Biochemist: The target is the PTS system cellobiose-specific IIB component from the Terrabacteria group: MKKIMLVCNAGMSTNMLAKKMRDASNGEFEVIAQGEAEYLDYLEGVDLILVGPQIRYLIPDIQKQVDIPVEGINPMKYGVLDGKGVLEDAKKIIGG

The starting minibinder is: SSPEAARVWQAYQKRFEAIREEYGDDAEERSRRIFRRLFDKYRPSGDYDALFVEFEEAHDEVFA

Modelled complex:
């Protein structure tokens, strides 16, 4: 089972998006959300990091810390909480 | 332009409905107020990518 970590500012939008992604996955993907200060503590088993649009400038720094893909979340899909759309984008990167 | 503006406006309605259902009418109203201000700001230029980013920044601040 693939594991996706959302790295974003903690908040309503991130939590709602993660929930919608989990719902769309039908139990085939694990989705967790972490802030920029603590995400390094939760990397075990993570196959993909998706970064919120508010902190997409951190992507190069995050990529230096990990050997897995690090990609930005489409800002419109994030804003409208399109969990299925974000999950489909993730599948294009890591399969499933 | 006007078709893209309508598409962006309509896409965000699903978000506001979800916020209302989970967090109630006051949260929905506050979120819509943020969106309306930024929509009006960026509609003349059509820079909706800037709208999407700034909306989340402002939303995080209000609902912190």
């Amino acid at each position: 089972m693939k594991k996706i970590m959302l790295v974003c500012n903690a908040g309503m939008s991130t939590n709602m998006l993660a929930k919608k992604m989990r719902d769309a996955s039908n139990g085939e993907f694990e989705v967790i959300a972490q802030g920029e200060a603590e995400y390094l503590d939760y990397l075990e088993g993570v196959d993909l990091i998706l970064v919120g649009p508010q902190i997409r400038y951190l992507i190069p720094d995050i990529q230096k810390q990990v050997d897995i893909p690090v990609e930005g979340i489409n800002p419109m899909k994030y804003g409208v909480l399109d969990g299925k759309g974000v999950l489909e984008d993730a599948k294009k990167i890591i399969g499933g | 332009s006007s078709p893209e503006a309508a598409r962006v406006w309509q896409a965000y309605q699903k978000r506001f409905e979800a916020i209302r259902e989970e967090y109630g009418d006051d949260a929905e109203e506050r979120s819509r107020r943020i969106f309306r201000r930024l929509f009006d700001k960026y509609r003349p230029s059509g820079d909706y990518d800037a709208l999407f980013v700034e909306f989340e920044e402002a939303h995080d601040e209000v609902f912190a």

How does it sit?

Structural biologist: Helices 1 and 3 face the target. Binder I19, Y23 and F63 gather around target M12, while binder Y12 covers target G79 and V80. Binder R15 and E56 hydrogen-bond to target S13, and binder D60 to target Q54. All structures and binding outcomes here are computed predictions, not measurements.

Biochemist: Is predicted binding gained or reduced with A to D at position 18 and I to V at position 19?

Structural biologist: Gained, so this variant becomes the incumbent, the base for further edits. In helix 1, alanine only grazes target M16 and K20, whereas aspartate forms a salt bridge with K20. Valine keeps isoleucine's contacts with target M12 and M16. Charge pairing may help, but neither edit is isolated.

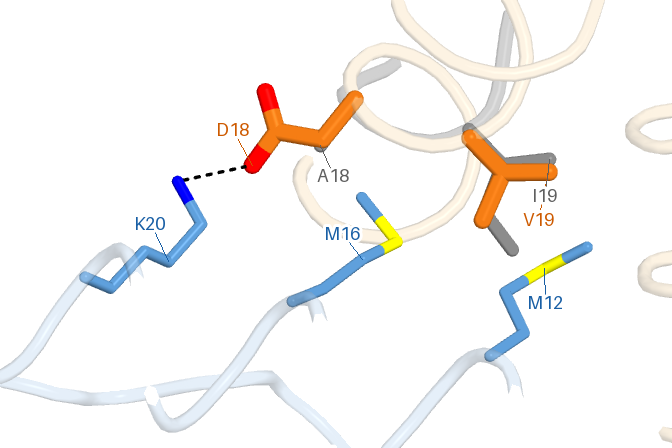
A to D at position 18 and I to V at position 19, old side chains gray and new orange, with target M12, M16 and K20 blue. Each close-up shows one of several predicted models, with close polar atoms joined by dashes; a bond that most other predictions lack is treated as absent in the text.

Biochemist: After F to A at position 52 and H to L at position 59, is the binder expected to attach better?

Structural biologist: Yes, it is, and both helix 3 edits carry forward. Alanine still meets target P75 and M76, and binder V8, Y12 and Y48 now reach M76. Leucine replaces histidine against target M12. Less bulk may let the helices settle, or leucine may suit the nonpolar methionine better.

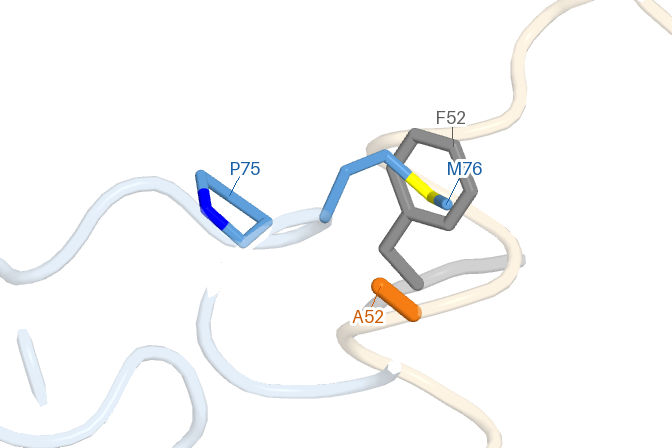
F to A at position 52, with target P75 and M76.

Biochemist: Does Y to F at position 12 leave predicted affinity intact?

Structural biologist: No, it drops sharply. Either ring lies against target M76, G79 and V80, but binder V19 and Y23 lose target M16. The hydroxyl seems important, though its own contacts don't show why.

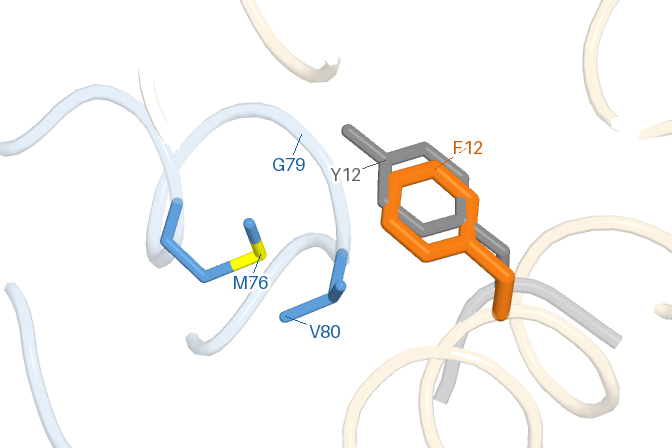
Y to F at position 12, with target M76, G79 and V80.

Biochemist: Do R to L at position 43 and V to L at position 53 make a predicted gain-of-binding variant?

Structural biologist: No, they are about neutral, and the incumbent stays. Position 43, in helix 2, has no stable target contact either way. At 53, the longer leucine trades target P75 for target P53 and Q54.

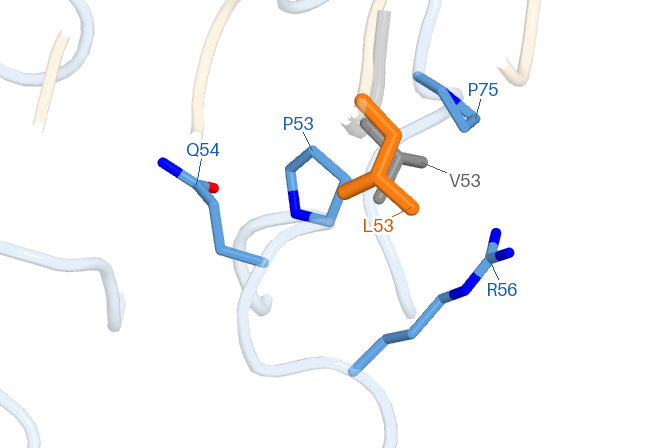
V to L at position 53, with target P53, Q54, R56 and P75.

Biochemist: Say what D to E at position 49 and E to A at position 56 do to the interaction.

Structural biologist: They loosen the modelled interaction greatly. Binder E49 keeps target P75 and adds M76. Binder A56 still touches target Y78 but cannot hydrogen-bond to target S13, a plausible cause of the loss.

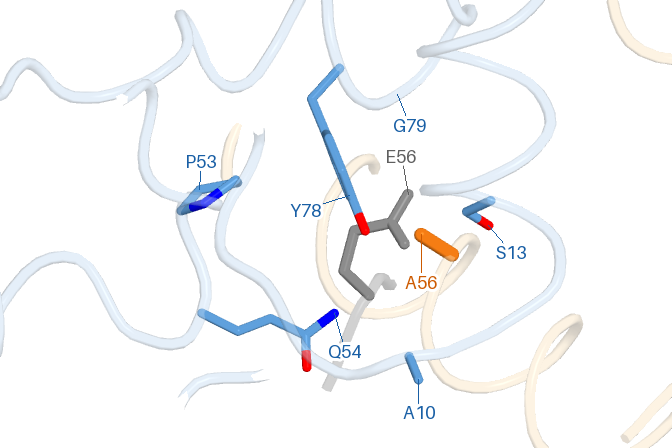
E to A at position 56, with target S13, Q54 and Y78.

Biochemist: So if I introduce Y to E at position 23, does predicted binding go down?

Structural biologist: Yes, it drops. Tyrosine spans target M12 and M16, while glutamate reaches only M12. A charged group is probably a poor substitute for a ring against these methionines.

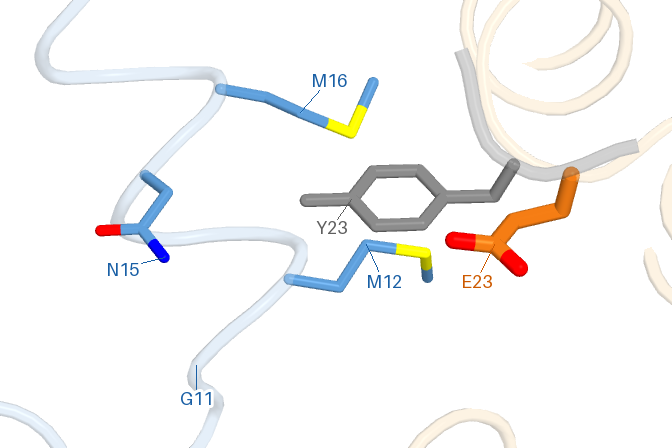
Y to E at position 23, with target M12, N15 and M16.

Biochemist: Is computed binding gained or reduced with D to A at position 18 and E to R at position 57?

Structural biologist: Neither; it's about unchanged, so the incumbent stands. The salt bridge to target K20 disappears, and either residue at 57 merely brushes target Q54. That bridge seems dispensable, unless the arginine compensates.

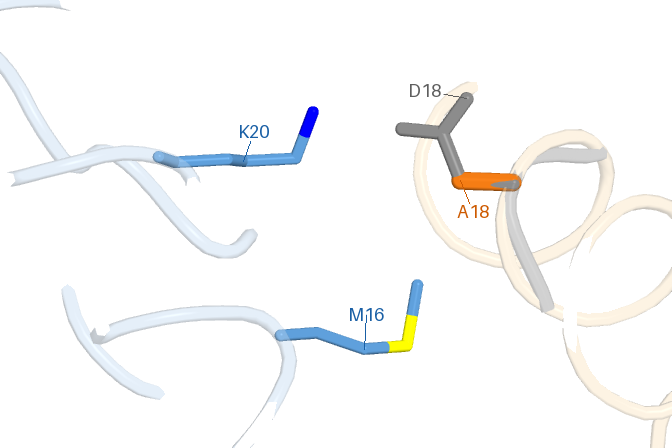
D to A at position 18, with target M16 and K20.

Biochemist: After A to I at position 11 and D to A at position 49, is attachment predicted to improve?

Structural biologist: No, it comes out much weaker. Isoleucine keeps the contact with target V80, but binder A49 largely lets go of target P75. Contacts with target M12, M16 and M76 also thin elsewhere. Either crowding at 11 or trimming at 49 could be responsible.

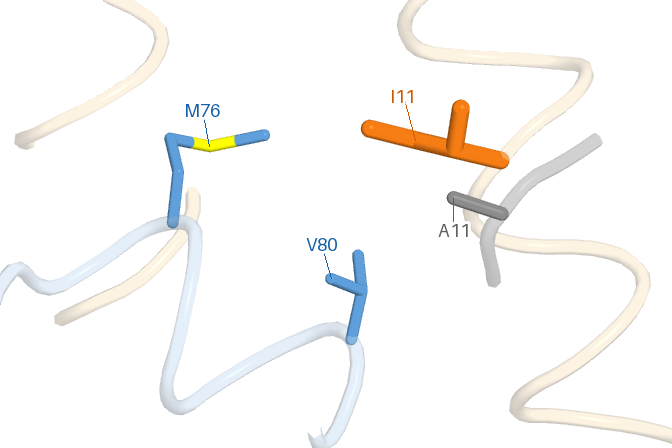
A to I at position 11, with target M76 and V80.

Biochemist: Does W to R at position 9 leave modelled affinity intact?

Structural biologist: No, it falls steeply. Neither residue steadily touches the target, yet binder V19 and Y23 lose target M16. Tryptophan may support the binder's own fold.

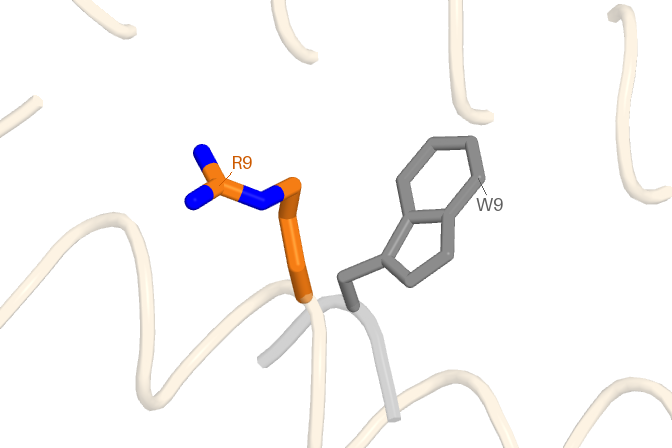
W to R at position 9, with no target residue close enough to draw.

Biochemist: Should D to E at position 49, alone, count as a gain-of-binding variant?

Structural biologist: Yes, it gains predicted binding and becomes the incumbent. Aspartate rests on target P75, whereas glutamate only skims P75 and M76, so the contacts don't explain the gain. The result does implicate E to A at position 56 in the earlier paired loss.

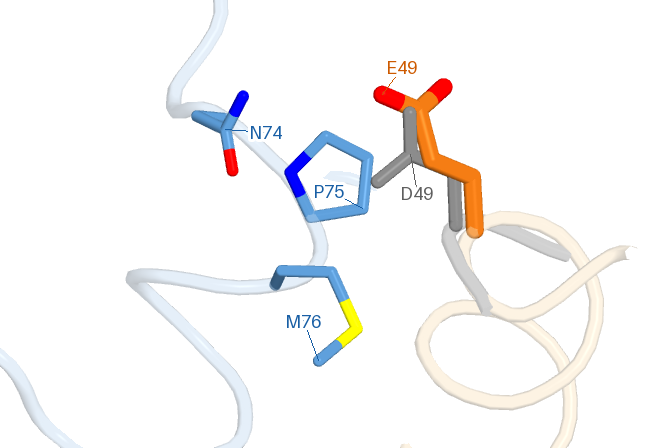
D to E at position 49, with target N74, P75 and M76.

Biochemist: Say what D to E at position 18 does to the interaction.

Structural biologist: It loosens the predicted interaction. The salt bridge to target K20 survives, but binder E22 loses one with target K19. Since alanine seems tolerated here, the longer acid may be disturbing its neighbour.

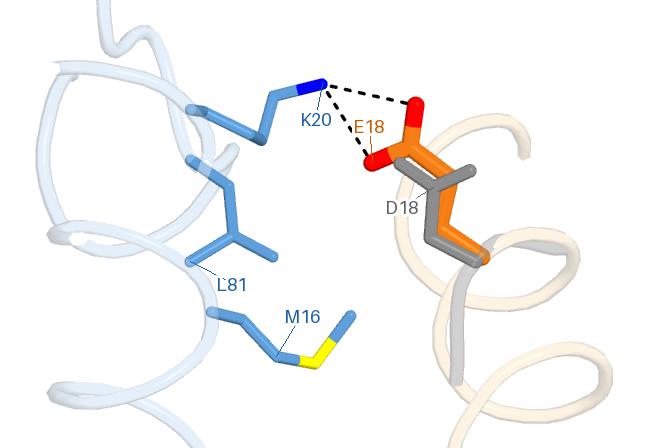
D to E at position 18, with target M16, K20 and L81.

Biochemist: If I introduce A to G at position 52, does computed binding go down?

Structural biologist: Yes, a long way. Alanine's methyl nestles against target P75 and M76, while glycine scarcely reaches P75. Glycine may also destabilize helix 3.

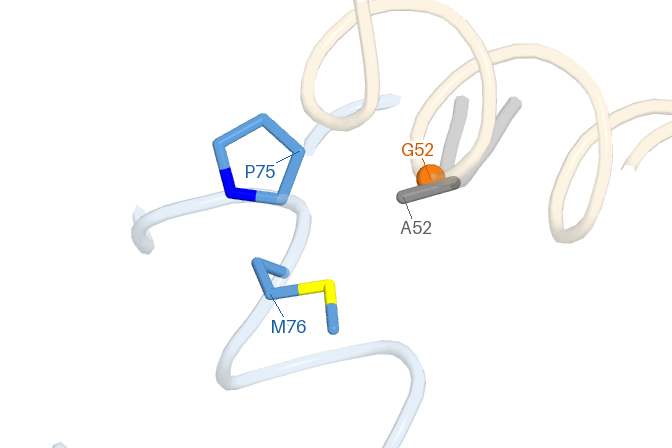
A to G at position 52, with target P75 and M76.

Biochemist: Is predicted binding gained or reduced when R to A at position 7 accompanies A to G at position 52?

Structural biologist: Greatly reduced. Position 7 has no lasting target contact before or after, and glycine again gives up the packing against target P75 and M76, which is probably enough to explain it.

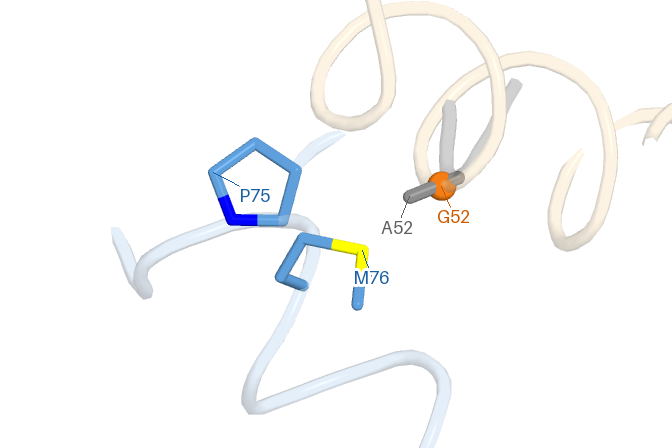
A to G at position 52 in the paired variant, with target P75 and M76.

Biochemist: After V to L at position 53 alone, does the binder attach better?

Structural biologist: No, it is predicted to attach less well. The contact again shifts from target P75 to target P53. Valine may fit better, though the neutral result alongside the position 43 edit, with aspartate still at 49, suggests context matters.

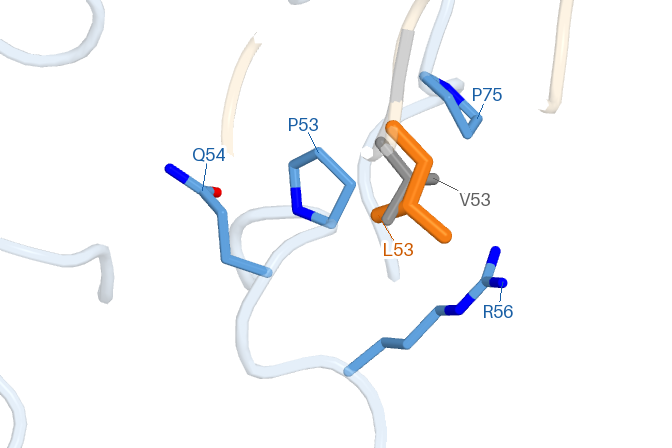
V to L at position 53, with target P53, Q54, R56 and P75.

Biochemist: Do L to T at position 59 and D to G at position 60 leave expected affinity intact?

Structural biologist: No, it drops heavily. Leucine's packing against target M12 and aspartate's hydrogen bond to target Q54 both vanish, and neither replacement holds a contact. This variant cannot separate the two costs.

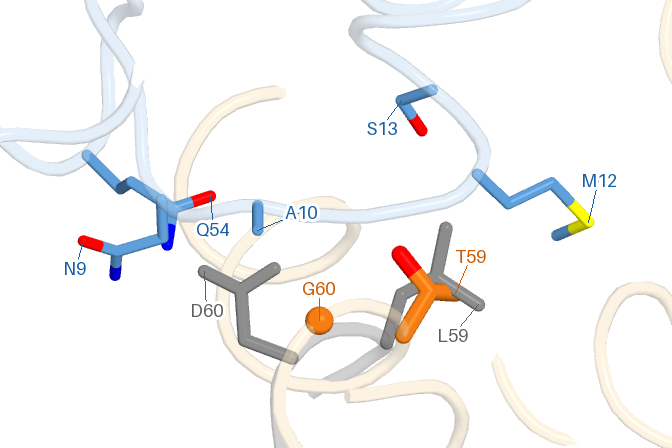
L to T at position 59 and D to G at position 60, with target M12 and Q54.

Biochemist: Do A to V at position 27 and L to T at position 59 make a gain-of-binding variant?

Structural biologist: No, the predicted loss is large. Binder V27 newly reaches target M12 from helix 2, but threonine again fails to hold that methionine. Both threonine variants suggest that 59 needs a larger nonpolar side chain, though neither isolates it.

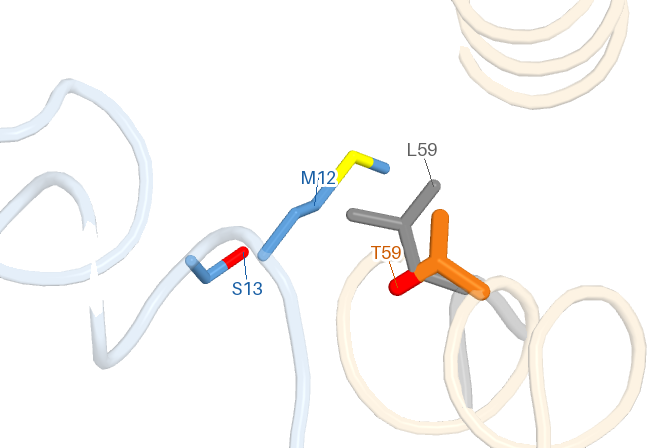
L to T at position 59, with target M12 and S13.

Biochemist: Say what Y to F at position 48 does to the interaction.

Structural biologist: Nothing notable; the modelled interaction holds and the incumbent stays. Both rings only graze target M76, so this hydroxyl appears to matter little.

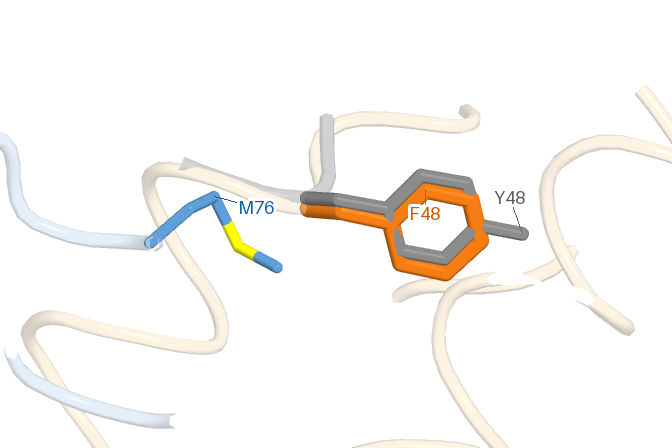
Y to F at position 48, with target M76.

Biochemist: Which design is best overall?

Structural biologist: The incumbent carrying D18, V19, E49, A52 and L59: SSPEAARVWQAYQKRFEDVREEYGDDAEERSRRIFRRLFDKYRPSGDYEALAVEFEEALDEVFA

It is predicted to bind far better than the start, with a confidently modelled interface.

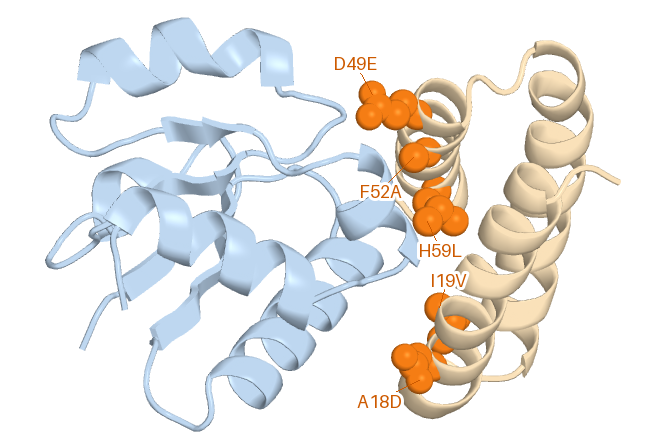
The whole final complex, target pale blue and binder pale orange, with side chains that differ from the start as orange spheres.

Biochemist: What does this target want from a binder?

Structural biologist: The predictions favor nonpolar cover over two patches. Binder V19, Y23, L59 and F63 cover the target's M12 and M16 patch, while binder V8, A11, Y12, A52 and V53 line the target's P75 to V80 stretch. Hydrogen bonds complete the interface, from binder R15 and E56 to target S13 and from binder D60 to target Q54. Binder acids D18 and E22 pair with target K20 and K19, though the first pairing looks optional.

On the binder, the predictions also favor tryptophan at 9, tyrosine at 12 and glutamate at 49, for reasons their contacts leave unclear. They disfavor glutamate at 18 or 23, glycine at 52 and, depending on context, leucine at 53. Paired edits further argue against shortening the side chains at 56, 59 and 60.